The starting design was a helical minibinder of 88 residues, set against a GIY-YIG domain-containing protein from Bacillales.

Target sequence: MNVIEVYWDGPFTFEQVKQLGDERTDYGLYQIYGNHVTYGSDVLLYIGQANNQTFRTRLGQHNDKYVIMNDSAHTKIYIGRIGGEHQIDNNVWYEQIKNAERLLIHVHKPAFNSQFITDRTRNELDRIHILNWGNRRHLLPEVSSVRWGIESNNGFGSTIYEYEE

Starting binder sequence: SEEEELEEALEEAREAAEEALEAGERLTEEQREKVERLFEKIAELMDEGGAPVRQLGGALYALKKDGKAEHFLRFVRLAERFREERRQ

Here is the predicted structure of the unmutated complex.
């Protein structure tokens, strides 16, 4: 079981994200919230990763796209830096971020994510356990591919995690 | 020498974290500076831009956000573990 700890920080506007400048540590996952024409306000719109680029660089690319999607004035961004109890090498790091992103997207179904739900790497998701710390917003405090299974995480309404500490 | 400097930084940070935890307080400015020094020293020993530095950064920014003594102690213990793992 690979435990992935995510430390969530925010909110940031797209303008405030430009002030993030830590080239050593500004990598991980991010969440984007905003207004949705169907689902209302403060909706989890998107989960993504900044793996080979910093949060500032990666979210700058999204800013261009969100002008088309409207309403950037109500957008709130949360960044999640990845921790861990033991050192890992770079290849394991990159795979952990990819797998954590996919599991979080699968479990939480952000309104604008659609492609990663069908990724064939789902078998790798059976071995990860995510702990969400800090300002995690709508994400569950704990997500496990083992406990959530693909069937229990498919939106049939099953919940197997309780709130924590 | 760099190892000796890291050892000293770890000892200072551990003592400060234990003092802060016993007081039940948020970190003082001086204690925050010790955290920053510890991070810089251990980052110098590890490959900058590599995964271990990014992992330490996650815990560091969580600590900087809320400044709680328990997060300070956790960061120091994580840094000690990473240093020990690197030495083996």
């Amino acid at each position: 079981m690979n435990v992935i700890e995510v430390y969530w920080d925010g909110p940031f506007t797209f303008e405030q994200v430009k002030q993030l400048g830590d080239e050593r540590t500004d990598y991980g996952l991010y969440q984007i919230y905003g207004n949705h024409v169907t689902y209302g306000s403060d909706v989890l719109l998107y989960i993504g990763q900044a793996n080979n680029q910093t949060f500032r660089t990666r979210l700058g690319q999204h800013n261009d796209k969100y002008v088309i999607m409207n309403d950037s004035a109500h957008t709130k961004i949360y960044i999640g830096r990845i921790g861990g109890e033991h050192q890992i090498d770079n290849n394991v790091w990159y795979e952990q971020i990819k797998n954590a992103e996919r599991l979080l997207i699968h479990v939480h179904k952000p309104a604008f994510n659609s492609q990663f739900i069908t990724d064939r790497t789902r078998n790798e998701l059976d071995r990860i356990h995510i702990l969400n710390w800090g300002n995690r917003r709508h994400l569950l405090p704990e997500v496990s591919s083992v406990r959530w299974g693909i069937e229990s995480n498919n939106g049939f309404g099953s919940t197997i995690y309780e709130y924590e500490e | 020498s760099e190892e000796e400097e890291l050892e000293e930084a770890l000892e200072e940070a551990r003592e400060a974290a234990e003092e802060a935890l016993e007081a039940g307080e948020r970190l003082t400015e001086e204690q925050r500076e010790k955290v920053e020094r510890l991070f810089e020293k251990i980052a110098e020993l590890m490959d900058e831009g590599g995964a271990p530095v990014r992992q330490l950064g996650g815990a560091l920014y969580a600590l900087k956000k809320d400044g709680k003594a328990e997060h300070f102690l956790r960061f120091v213990r994580l840094a000690e573990r990473f240093r020990e793992e690197r030495r083996q």

All structures and outcomes here come from computation, and none from measurement.

The binder's third helix lay across the target's strands and reached its Trp93. From that helix, Gln55 hydrogen-bonded to the backbone of a target loop running from Gly83 to Asn90, and the fourth helix met the same loop. Binder Glu40, Lys65 and Arg74 formed salt bridges with target Arg24, Asp9 and Glu5, respectively. Each variant was made from the best design so far, called the reference, and compared with it.

## Variant 1: position 58

Changing binder glycine 58 to methionine was predicted to be very harmful. The glycine, in the third helix, had only grazed target Tyr7, Arg81 and Ile82, and with methionine the binder could not be placed reliably. Probably the long side chain did not fit between the helix and these strands.

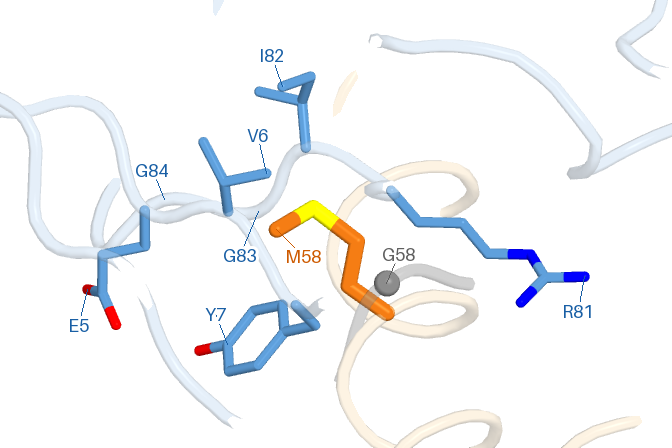
Binder glycine 58 to methionine, laid onto the earlier pose near target Tyr7, Arg81 and Ile82, with the old side chain gray, the new one orange and target residues blue. Throughout, dashed lines are the polar contacts of just the one model drawn; the text goes by what most predictions agree on, which may be fewer bonds.

## Variant 2: position 78

With leucine 78 changed to isoleucine in its fourth helix, the binder came out far behind in the prediction. Leucine had rested against target Glu85, whereas the variant had no dependable pose. Isoleucine branches closer to the backbone, but the contacts did not explain so large an effect.

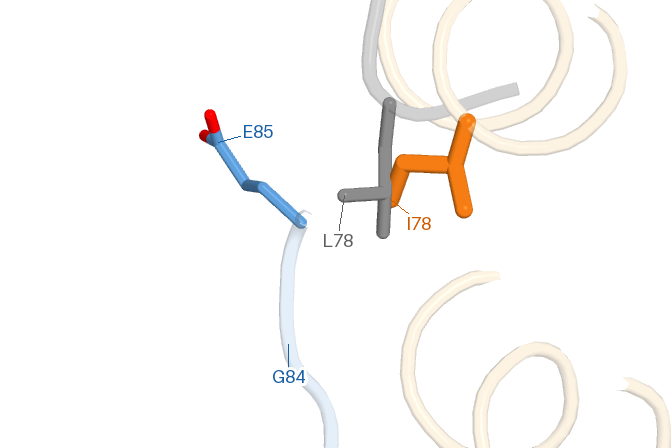
Binder leucine 78 to isoleucine, beside target Gly84 and Glu85.

## Variant 3: positions 61 and 85

Binder tyrosine 61 went to arginine and glutamate 85 to leucine, and the modelled interface deteriorated sharply. The tyrosine had hydrogen-bonded to target Asp22 and lain against target Arg81, while the glutamate had bonded to target His86 and the backbone of Gln87. No convincing pose remained. Repulsion between the arginines or the loss of hydrogen bonds could have been responsible, but neither change was tested alone.

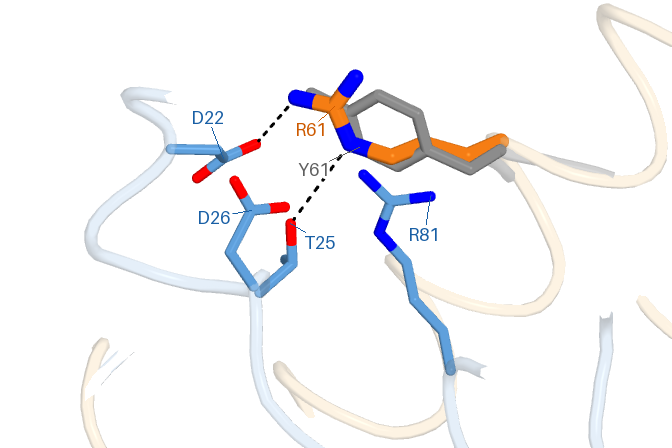
Binder tyrosine 61 to arginine, with target Asp22, Thr25, Asp26 and Arg81.

## Variant 4: positions 59 and 68

Binder alanine 59 became methionine and lysine 68 became aspartate, and the modelled interface improved. Alanine, in the third helix, had scarcely reached target Tyr7, whereas methionine lay against target Gly83 and Gly84. Glycines leave the backbone exposed, offering a surface that a flexible, nonpolar side chain can cover. Position 68, in a binder loop, had no lasting target contact before or after, so methionine was the likelier contributor, though it was not isolated. Some packing on target His86, Gln87 and Ile88 was lost, but both changes entered the reference.

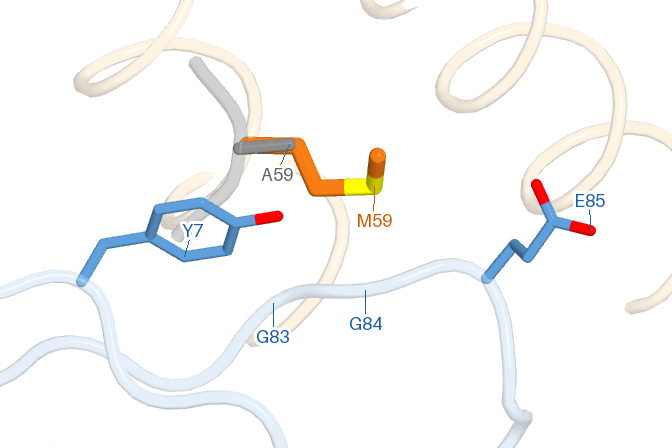
Binder alanine 59 to methionine, near target Tyr7, Gly83 and Gly84.

## Variant 5: positions 54 and 81

Changing binder arginine 54 to glutamine and arginine 81 to tyrosine was predicted to be very harmful. The first arginine had leaned on target Tyr27 and Trp93 and hydrogen-bonded to the backbone of Asn51. The second had bonded to the backbone of target Glu85. The variant could not be positioned with confidence, perhaps because those bonds depended on arginine's long reach.

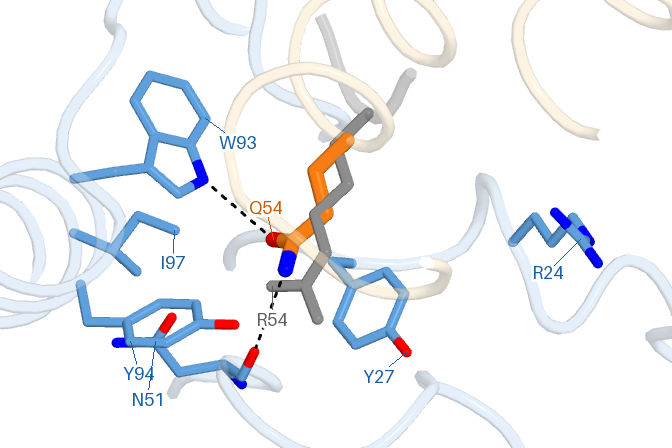
Binder arginine 54 to glutamine, among target Tyr27, Asn51 and Trp93.

## Variant 6: positions 51 and 58

A binder with alanine 51 changed to proline and glycine 58 to alanine came out ahead in the prediction. Proline kept the packing against target Asn90 and Trp93, although a backbone hydrogen bond to Asn90 disappeared. The new alanine settled against target Arg81 and Ile82, suggesting a gap that admitted a methyl group but not methionine. Proline near the start of a helix and alanine within it may also have steadied the third helix. Their separate shares were unknown, and both were carried forward.

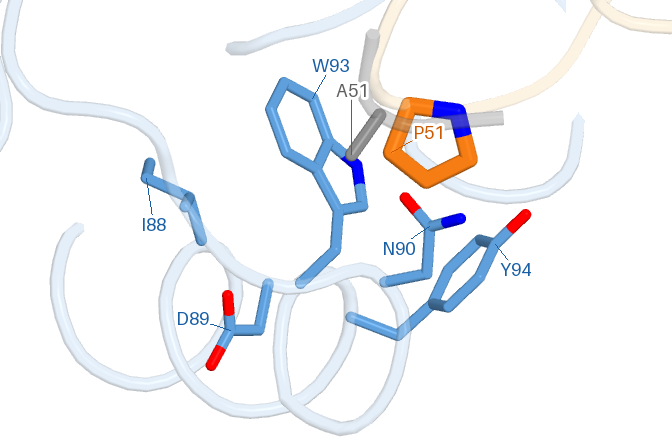
Binder alanine 51 to proline, near target Asn90, Trp93 and Tyr94.

## Variant 7: positions 52 and 54

When binder proline 52 was changed to alanine and arginine 54 to glutamine, the modelled interface deteriorated. Alanine gave up proline's packing against target Asn90. Glutamine still met target Tyr27 and Trp93 and even hydrogen-bonded to the latter, but the bond to the backbone of target Asn51 was gone. The new contacts apparently did not repay the losses, and the reference stood.

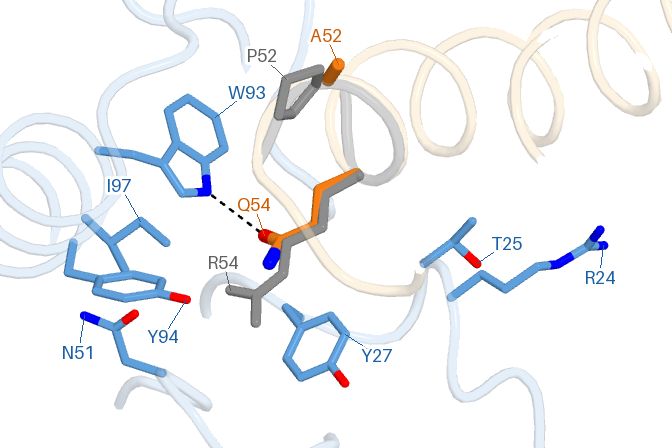
Binder arginine 54 to glutamine and proline 52 to alanine, with target Arg24, Tyr27, Asn51 and Trp93.

## Variant 8: position 82

Changing phenylalanine 82 to leucine, in the binder's fourth helix, was predicted to be helpful. Both side chains rested on target Gln87. Elsewhere, binder Glu48 gained a salt bridge with target Arg24, and binder Glu85 no longer sat close to the like charge of target Asp89. The smaller side chain may have let the binder settle with its charges better placed. Leu82 joined the reference.

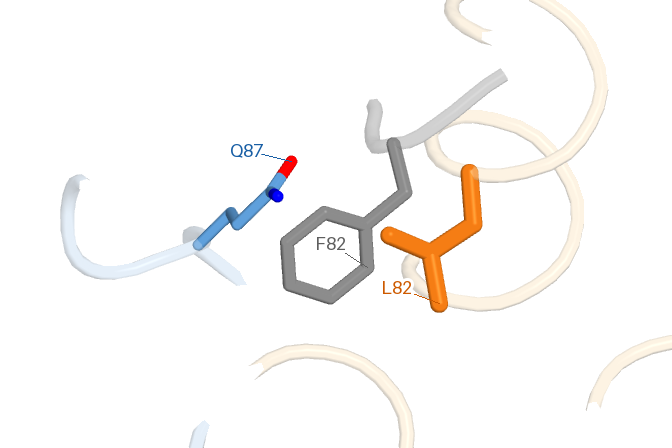
Binder phenylalanine 82 to leucine, beside target Gln87.

## Variant 9: positions 28 and 62

Binder threonine 28 to lysine, combined with alanine 62 to valine, left the design far behind in the prediction. Position 28, in a loop, made no persistent target contact in either form. Valine touched target Tyr7 as alanine had, but binder Ala58 lost its packing against target Ile82, and binder Tyr61 its hydrogen bond to target Asp22. The branched valine may have wedged the third helix away from the strands, although it was not tested alone.

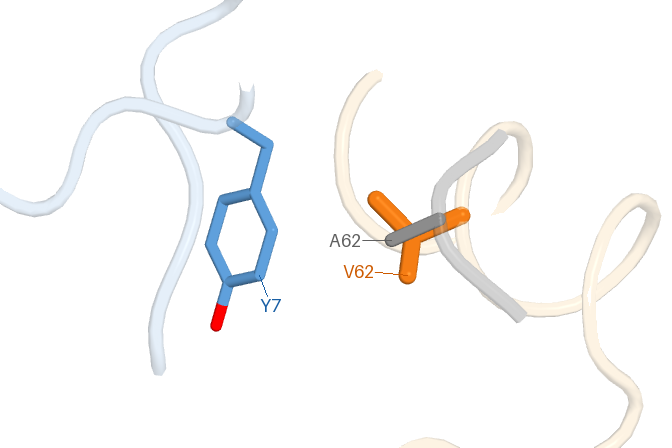
Binder alanine 62 to valine, beside target Tyr7.

## Variant 10: positions 55 and 78

Binder glutamine 55 was changed to isoleucine and leucine 78 to valine, and the modelled interface deteriorated greatly. Glutamine had hydrogen-bonded to the target backbone at Gly83, His86 and Ile88. Isoleucine preserved the packing but had no polar group to make those bonds. The shorter valine kept contact with target Glu85 and lost Gln87. Leaving the loop's backbone without its partner was a plausible cost, though it could not be separated from valine's effect.

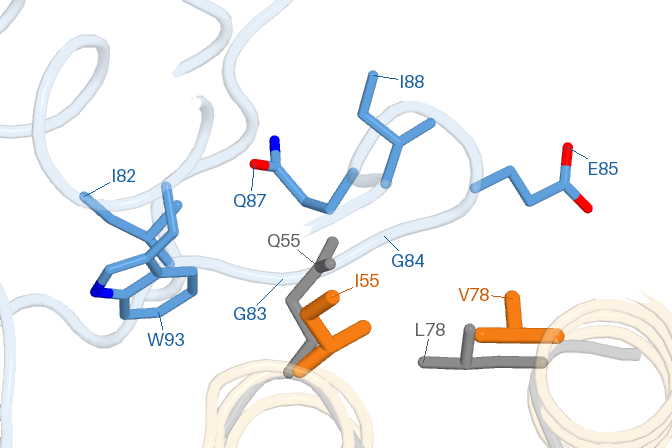
Binder glutamine 55 to isoleucine and leucine 78 to valine, with target Gly83, Glu85, Gln87, Ile88 and Trp93.

## Variant 11: position 71

Histidine 71 to phenylalanine, in the binder's fourth helix, was predicted to be harmful. The new ring packed against target Tyr7, which histidine had only brushed. However, that tyrosine lost its packing with binder Met59 and its hydrogen bond with binder Arg74, and the salt bridge from binder Glu48 to target Arg24 also went. The added contact seemed to displace more useful ones.

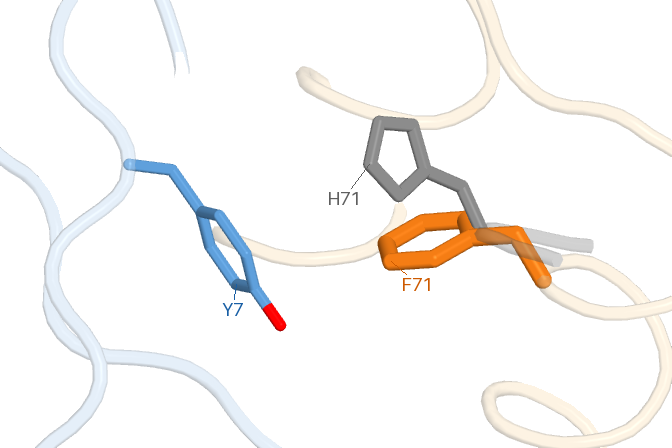
Binder histidine 71 to phenylalanine, next to target Tyr7.

## Variant 12: position 66

With aspartate 66 changed to arginine in its third helix, the binder came out behind in the prediction. Neither residue held a steady contact with the target. Binder Glu48 went from a salt bridge with target Arg24 to simple packing, but no local contact explained the result.

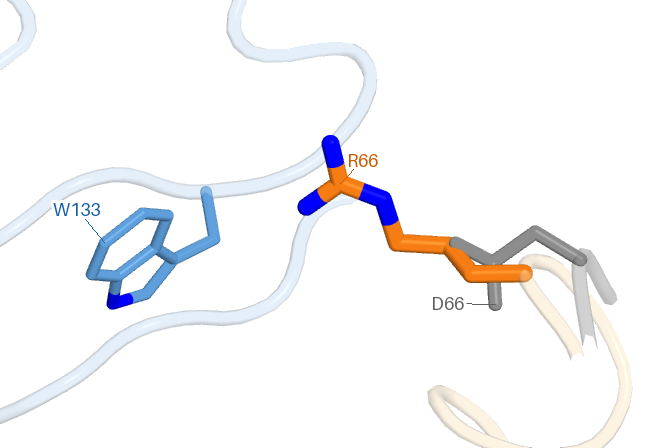
Binder aspartate 66 to arginine, shown with target Trp133.

## Variant 13: position 78

Binder leucine 78 to isoleucine, now made on the updated reference, was predicted to be harmless, with no clear gain. Isoleucine kept target Glu85 and lost Gln87, which binder Arg81 picked up, while binder Gln55 lost its bond to the backbone of target Ile88. The reference was retained. The contrast with variant 2 showed how much a change's predicted effect could depend on the design around it.

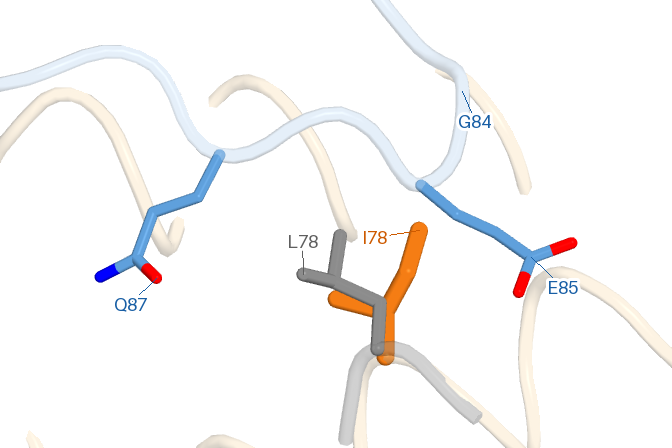
Binder leucine 78 to isoleucine, with target Gly84, Glu85 and Gln87.

## Variant 14: positions 62 and 66

Pairing binder alanine 62 to valine with aspartate 66 to arginine made the modelled interface deteriorate severely. Alanine had sat against target Tyr7, aspartate had had no regular partner, and the variant gave no trustworthy pose. The arginine had already been unfavorable alone, but both variants containing this valine fell far behind, consistent with limited room beside the tyrosine.

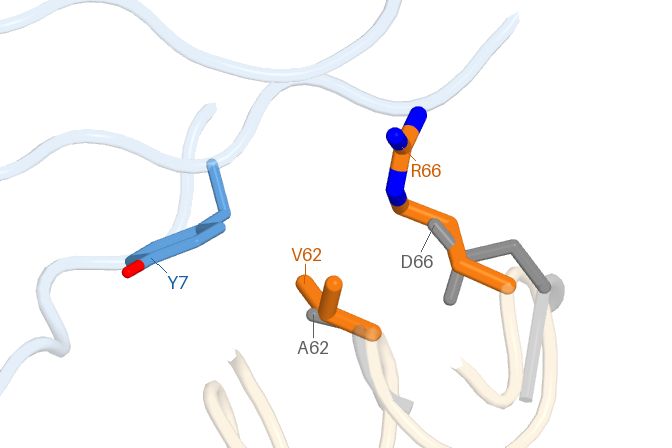
Binder alanine 62 to valine and aspartate 66 to arginine, with target Tyr7.

## Variant 15: positions 52 and 82

Changing binder proline 52 to alanine and leucine 82 to valine put the design behind in the prediction. Alanine only skimmed target Asn90, where proline had packed. Valine still met target Gln87, but binder Glu48 lost its salt bridge and binder Glu85 again approached target Asp89. Either the thinner packing or the poorer arrangement of charges could have mattered, and neither change was kept.

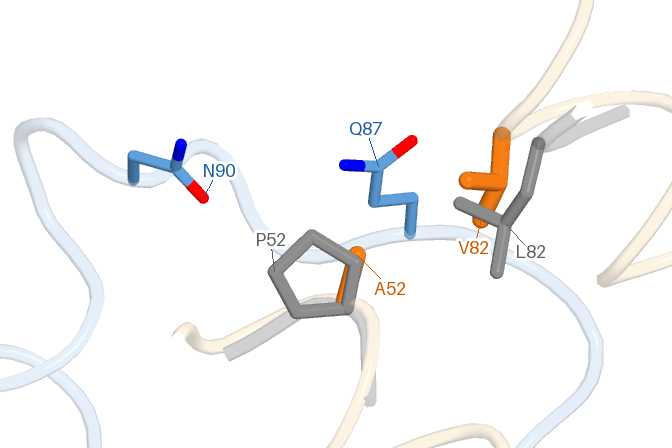
Binder proline 52 to alanine and leucine 82 to valine, near target Gln87 and Asn90.

## The final design and what the target wants

The best design was variant 8, which came out far ahead of the start in the prediction and had a confidently modelled interface. It carried Pro51, Ala58, Met59, Asp68 and Leu82.

Final binder sequence: SEEEELEEALEEAREAAEEALEAGERLTEEQREKVERLFEKIAELMDEGGPPVRQLGAMLYALKKDGDAEHFLRFVRLAERLREERRQ

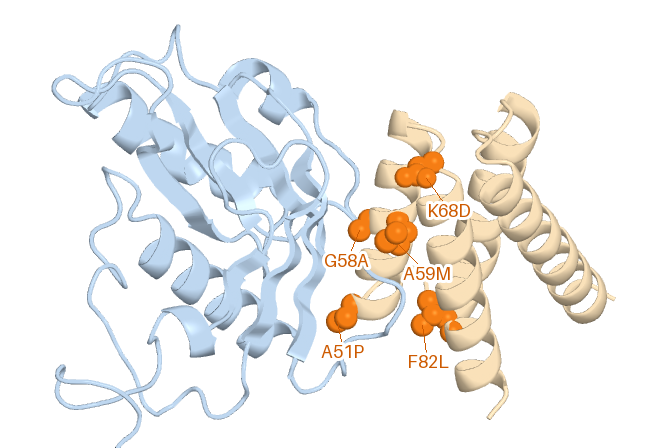
The final complex, with the target pale blue, the binder pale orange and the side chains that differ from the start as orange spheres.

The predictions favored a third helix lying close to the target's strands, with small alanines at binder positions 58 and 62 and a flexible methionine at 59 covering the target's glycines. Near target Asn90 and Trp93, they favored prolines at binder positions 51 and 52. Binder Arg54, Gln55 and Arg81 supplied polar groups that reached the target backbone, and binder Tyr61 combined a hydrogen bond with aromatic packing. Medium-sized nonpolar side chains at binder positions 78 and 82 suited the target loop, while salt bridges engaged target Glu5, Asp9, Arg24 and Glu85.

The predictions argued against bulk at binder positions 58 and 62, phenylalanine at 71, arginine at 66, and trading hydrogen-bonding side chains for purely nonpolar ones. Many of these preferences came from paired changes, so they were firmest at positions 58, 66, 71 and 82, where single changes gave a clear predicted difference.